The target is the ShKT domain-containing protein of Strongylus vulgaris.

Target sequence: MMSLLLFAILLGSSLAQQAPVDNNCTDAQLKYDATAVNCEDKLSGTECENIFGKTKAEVGKDAKDREAKCFLTADKKQTSDQVKRFAILVCPKTCGFCCQTPEYNCENNHDARIDCSRVTTDMCKDSLWKPILSKDCPKTCGLCLEGVVRMATFV

Starting binder: MSEKSLKKNLKENIEDYASQLQAAKVVSEIYKDALSLKLIKKIYELLREPLDALIRAVEENIKSEKDKEELIKEVEEIKKEVEEELKKVEAKQ

This is the structural model for those sequences.
């Protein structure tokens, strides 16, 4: 039993030509959609490139090309929640994980009274619009955390 | 609306930030050759404002003083650890 497990580990290492893939924030063809890149990195573009590599997520690119350092162990053989949580924290746009940041990880209201596709960045920050958009278009504006806290005050 | 549901949601957010702090620690060691001390410092500093906002969310939304004290203590422990990591980074070279 132990010897067979060691053999399987060693064979897996020598046959690990295909790294695991993370298909989060993609369309039905496993290409990055707009939700992959609808936020901003917290570090500079150069800082994110130095950490994760030069391949940036872009709408329409294949998620199989996502930089391994965004979500894999150093040997590239297994996914790592720690690595991925770090990428989400510092460089979610570069790694194509904007849809999994807390601020963007929800859905717009299907019954929204406004068209979320017409919402601008300036509207999301406007003191008059922001309360409305936190209910109607929280994903578009990165206001999903407002929903969690605001949900607790709705009775 | 259930105070229990609110407490559960806030506790999940607290645990998520605790996980992000641990990820920062682990990954900073893995990539220590690619990360300058300035960059490592910036990474830990990214956690300050969200943790302060979480304390304010607890203060504003939790009515039970016992529950409020418990949740704030959990966030303050995370904040203390962030500041401890920042002190390690700021130690002289």
């Amino acid at each position: 039993m132990m010897s067979l497990l060691l053999f399987a580990i060693l064979l897996g290492s020598s046959l690990a030509q295909q790294a695991p893939v993370d298909n989060n924030c993609t369309d039905a063809q496993l290409k990055y959609d707009a939700t992959a890149v609808n936020c901003e990195d917290k570090l500079s573009g150069t800082e994110c490139e130095n950490i994760f590599g030069k391949t940036k997520a872009e709408v329409g690119k294949d998620a199989k090309d996502r930089e391994a350092k965004c979500f894999l162990t150093a040997d590239k053989k297994q996914t790592s929640d720690q690595v991925k949580r770090f990428a989400i924290l510092v460089c979610p746009k570069t790694c194509g994980f904007c849809c999994q940041t807390p601020e963007y990880n929800c859905e717009n209201n299907h019954d929204a009274r406004i068209d979320c596709s017409r919402v601008t960045t300036d509207m999301c920050k406007d003191s008059l619009w922001k309360p409305i958009l936190s209910k109607d278009c929280p994903k578009t504006c990165g206001l999903c955390l407002e929903g969690v806290v605001r949900m607790a005050t709705f009775v | 609306m259930s105070e229990k549901s609110l407490k559960k949601n806030l506790k999940e957010n607290i645990e998520d930030y605790a996980s992000q702090l641990q990820a920062a620690k682990v990954v900073s060691e893995i990539y220590k050759d690619a990360l300058s001390l300035k960059l490592i410092k910036k990474i830990y500093e990214l956690l300050r404002e969200p943790l302060d906002a979480l304390i304010r969310a607890v203060e504003e939304n939790i009515k039970s003083e016992k529950d409020k004290e418990e949740l704030i203590k959990e966030v303050e422990e995370i904040k203390k650890e962030v500041e401890e990591e920042l002190k390690k980074v700021e130690a002289k070279q």

All structures and mutation effects here are computed predictions, not measurements.

## Step 1: Q22T and L35Y

Binder Q22 has no steady partner, while loop residue L35 rests against target I51. Per the model, the pair probably lowers affinity sharply, and both are dropped. No reliable pose emerges. Tyrosine may be too bulky beside I51, but the two effects cannot be separated.

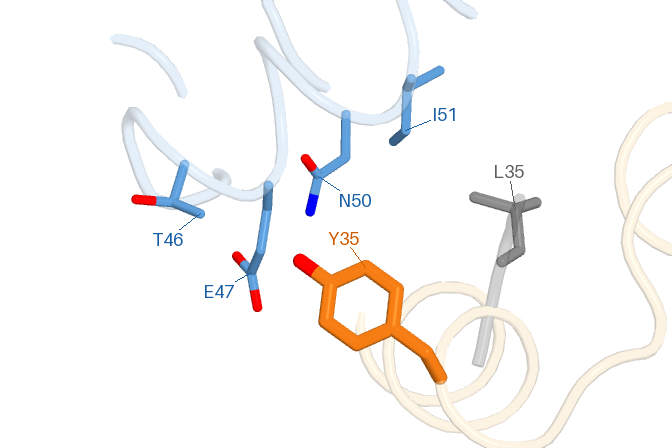
L35Y overlaid on the earlier pose near target E47 and I51, with the old side chain gray, the new one orange and target residues blue. These views use one predicted model apiece and draw its polar contacts as dashes; the description keeps to bonds found in a majority of the models.

## Step 2: M1F, A23I and L35V

Binder M1 grazes the target's tail, A23 nestles against target Q82, R85 and F86, and L35 meets I51. Predicted affinity falls steeply, so none is kept. The model cannot place this variant confidently. Isoleucine might crowd the snug site at 23, though any of the three could be responsible.

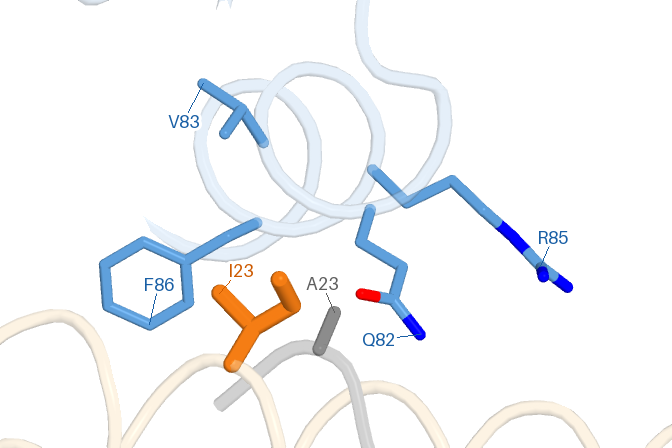
A23I beside target Q82, R85 and F86.

## Step 3: N13G, A24G and L35N

Binder N13 and A24 brush target L145 and F86 respectively, and L35 lies against I51. Modelled affinity is far below that of the best design so far, which stands. The pose is again uncertain. Two glycines could loosen the first helix, and asparagine is a poor partner for hydrophobic I51.

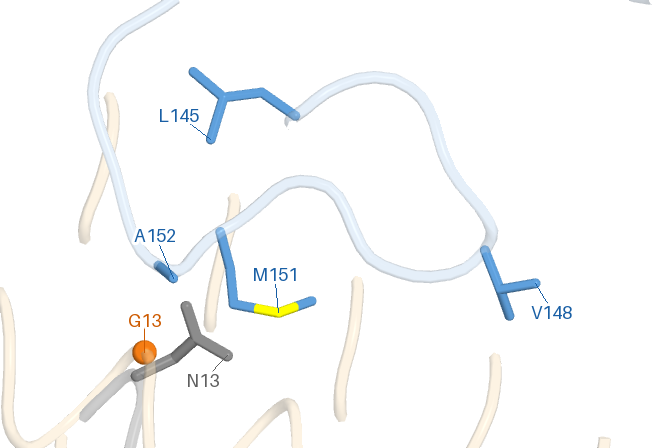
N13G near target L145, V148 and M151.

## Step 4: L35M and N61Q

Binder L35 contacts target I51, and N61 skims V149. The predicted outcome is no real change in binding, and neither is carried forward. M35 only grazes target F86, while Q61 settles against G147. Leucine seems replaceable at 35, unless the two effects cancel.

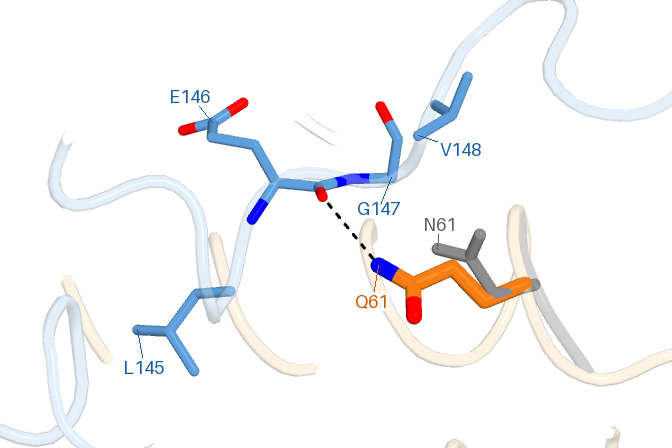
N61Q near target G147 and V148, with the old binder overlaid on the new pose.

## Step 5: L39V

Binder L39, in the second helix, touches target L43, E47 and I51. In the model, L39V appears to boost binding greatly, giving a new best design so far. Valine keeps L43 and E47 but releases I51, which binder A34 now meets. Binder V27 gains target Q82, and Y31 gains F86 as A23 loses it. The shorter side chain probably lets its neighbours seat better.

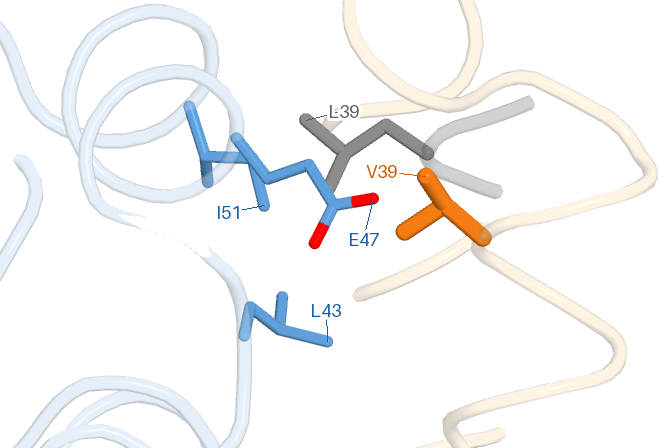
L39V beside target L43, E47 and I51.

## Step 6: D16I

Binder D16, initially salt-bridged to target R85, now only brushes it. Per the model, D16I probably lowers affinity, and it is set aside. The pose shifts, with I16 skimming target P102 and N105. Binder L6 gains V148 and Y17 gains P102 and L145, but Y31 loses K69 and F86. Here the gains at one end of the helix apparently fail to cover losses at the other.

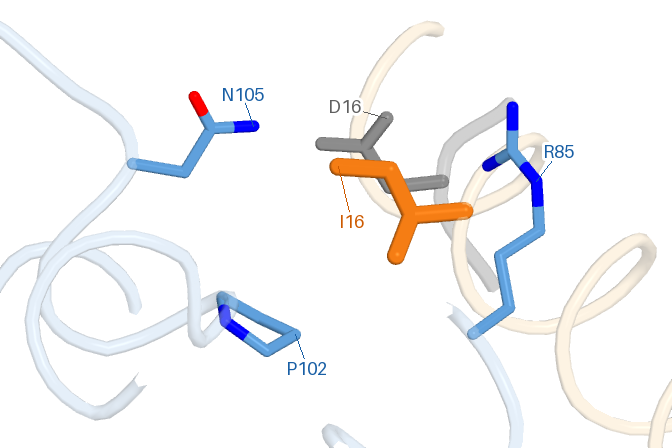
D16I near target R85, P102 and N105.

## Step 7: A53Q and N61H

Binder A53 has no stable contact, and N61 lightly touches target M151. Predicted affinity goes down, and both are discarded. Q53 grazes target L145, H61 finds no partner, and the binder shifts, pulling its Y31 off target I51 and K69. These peripheral mutations do not obviously explain the movement.

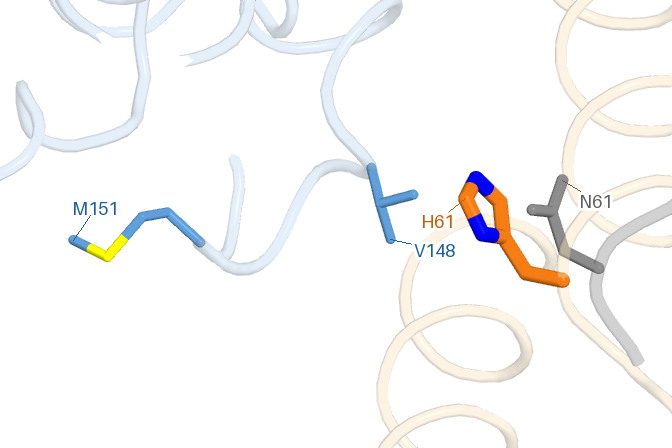
N61H near target V148 and M151.

## Step 8: K42E, L46F and R56K

Binder K42 lies against target L43 and forms a salt bridge with E47. Binder L46 touches the target's own K42, and binder R56 has no steady partner. Modelled affinity drops far below the best design so far, so all are rejected. No trustworthy pose remains. Charge reversal facing E47 is a plausible cause, though it is not isolated.

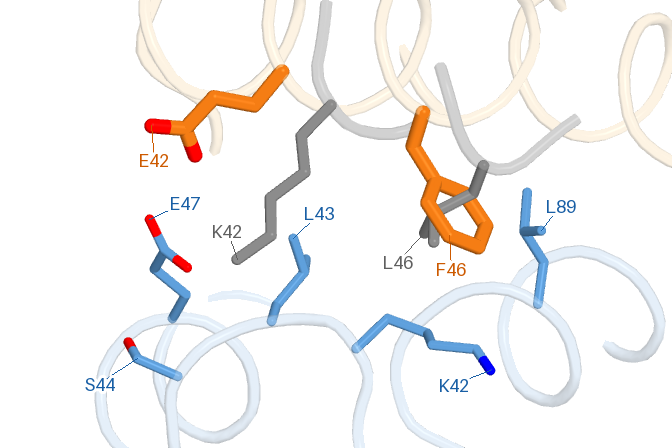
K42E and L46F near target K42, L43, E47 and L89.

## Step 9: D16I and I43T

Binder D16 brushes target R85, and I43 sits against target F86 and V90. The predicted outcome is a gain in binding, and both are kept. In a shifted pose, T43 retains both partners and I16 rests on target P102. Binder Q20 meets L89 and the A23 backbone hydrogen-bonds to Q82, while Y31 loses its hold on I51 and its bond to K69.

Since D16I alone scores as a loss, I43T makes the difference, perhaps because a smaller residue leaves room for the shift. I43T is not tested alone.

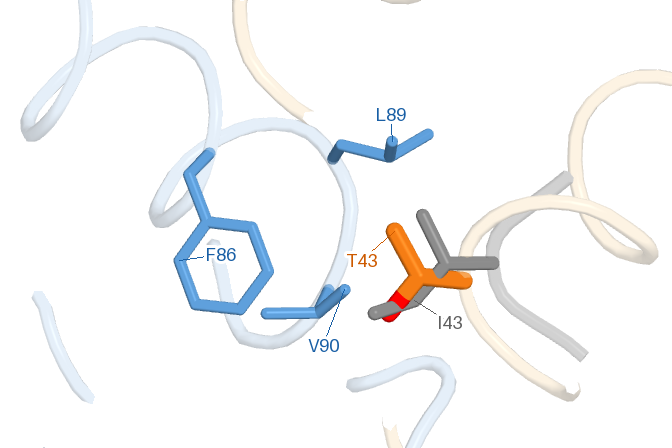
I43T beside target F86, L89 and V90.

## Step 10: Q22E, Y31R and L46I

Binder Q22 grazes target Q82, Y31 skims L72, T73, A74 and V83, and L46 touches target K42. In the model, the trio appears to boost binding, and all three carry forward. E22 still only grazes Q82. R31 lies against target I51 and hydrogen-bonds to its backbone, despite the like charge of nearby K69. I46 reaches target L43 and L89 as well as K42. Either the new polar anchor or the wider hydrophobic contact could explain the gain.

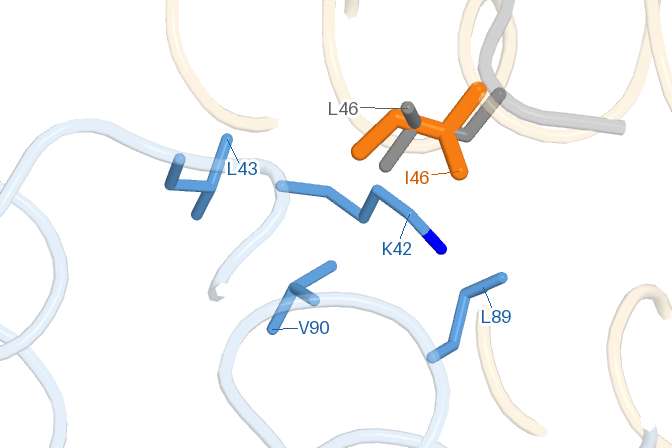
L46I among target K42, L43, L89 and V90.

## Step 11: L6Y and I46S

Binder L6 rests on target V148, and I46 on target K42, L43 and L89. Per the model, the pair probably lowers affinity severely, and neither is kept. The binder has no dependable placement. Small, polar serine would leave the hydrophobic patch poorly filled, although tyrosine at 6 may contribute.

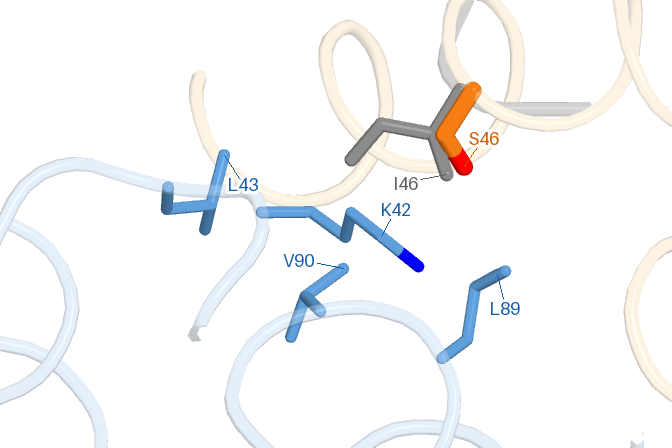
I46S overlaid on the earlier pose near target K42, L43 and L89.

## Step 12: S19G and P50G

Binder S19 lies against target R85, while P50 has no regular partner. Predicted affinity stays about the same, and the best design so far is unchanged. G19 merely brushes target Q82 and R85, and G50 remains free. Binder L6 and N9 leave target V148, while N9 and N13 hydrogen-bond to N105. This exchange may roughly balance out.

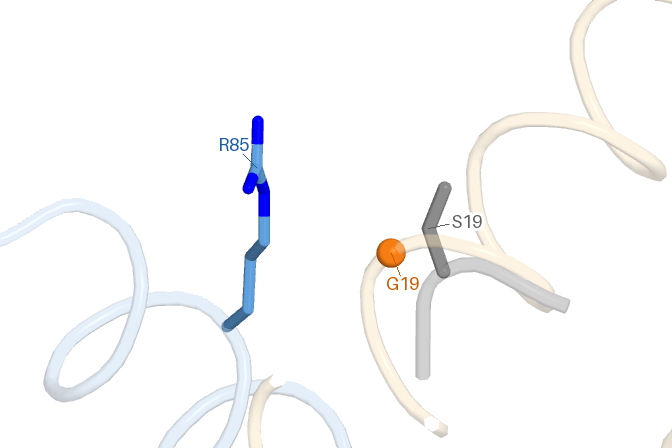
S19G beside target R85.

## Step 13: K42W

Binder K42 contacts target L43 and E47, forming a salt bridge with the latter. Modelled affinity is far lower than for the best design so far, and the mutation is dropped. Tryptophan keeps L43 and hydrogen-bonds to the backbone of target K42, but the salt bridge is gone. Farther away, binder N9 loses V148 and I16 loses M151. Together with step 8, this suggests that E47 favors a positive partner.

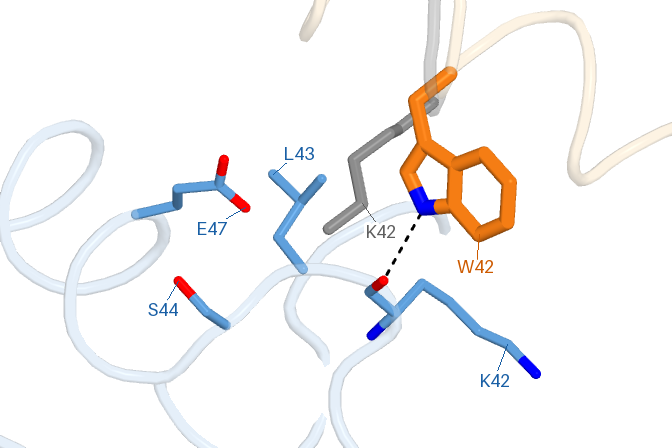
K42W near target K42, L43 and E47.

## Step 14: Q20W and V27F

Binder Q20 touches target L89, and V27 touches F86. The predicted outcome is a large loss of binding, so both are discarded. W20 spreads over target R85, I88, L89, T101 and P102, and F27 over I51, V83 and F86. Yet binder N9 loses V148 and I16 loses M151. The added bulk may prop the helix away from the target's tail.

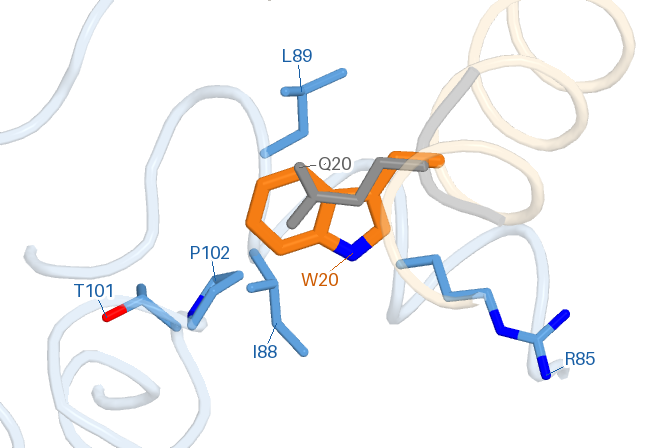
Q20W among target R85, I88, L89 and P102.

## Step 15: L6R and N13F

Binder L6 rests against target V148, and N13 against L145. In the model, the pair appears to boost binding, and both are kept. R6 retains V148, while F13 fits among target P102, C144, L145 and M151. Binder E15 and I16 also gain F154. An aromatic ring plausibly suits this hydrophobic site better than an amide, though its share of the gain is not isolated.

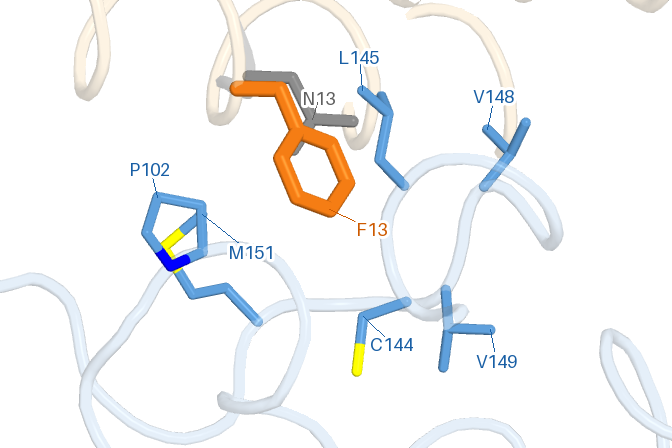
N13F among target P102, C144, L145 and M151.

## Final design

The best design overall comes from step 15 and carries L6R, N13F, D16I, Q22E, Y31R, L39V, I43T and L46I. Its modelled interface is confident, and its predicted binding is far better than at the start.

Final binder: MSEKSRKKNLKEFIEIYASQLEAAKVVSEIRKDALSLKVIKKTYEILREPLDALIRAVEENIKSEKDKEELIKEVEEIKKEVEEELKKVEAKQ

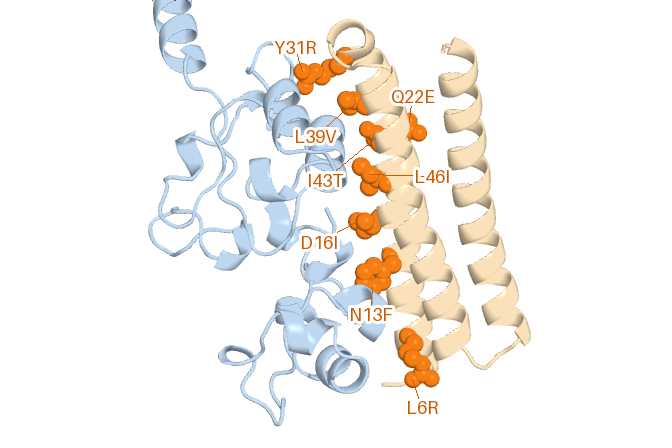
The final complex, with the target pale blue, the binder pale orange and side chains that differ from the start as orange spheres.

## What this target wants

Along the binder's first helix, the predictions favor hydrophobic F13 and I16 against target P102 and M151, the latter in combination with T43. Binder N9 holds the V148 backbone, compact A23 and V27 face F86, Q20 meets L89, and R31 anchors to I51.

On the second helix, they favor valine at 39, the clearest single gain, and lysine at 42 opposite target E47. Threonine at 43 fits against target F86 and V90, and hydrophobic isoleucine at 46 spans target L43 and L89.

The predictions argue against giving up the positive charge at binder 42 or placing aromatics at both 20 and 27. Serine at 46 and isoleucine at 23 are also suspect, though each is tried only alongside other mutations. Extra bulk seems useful only where it leaves the rest of the interface seated.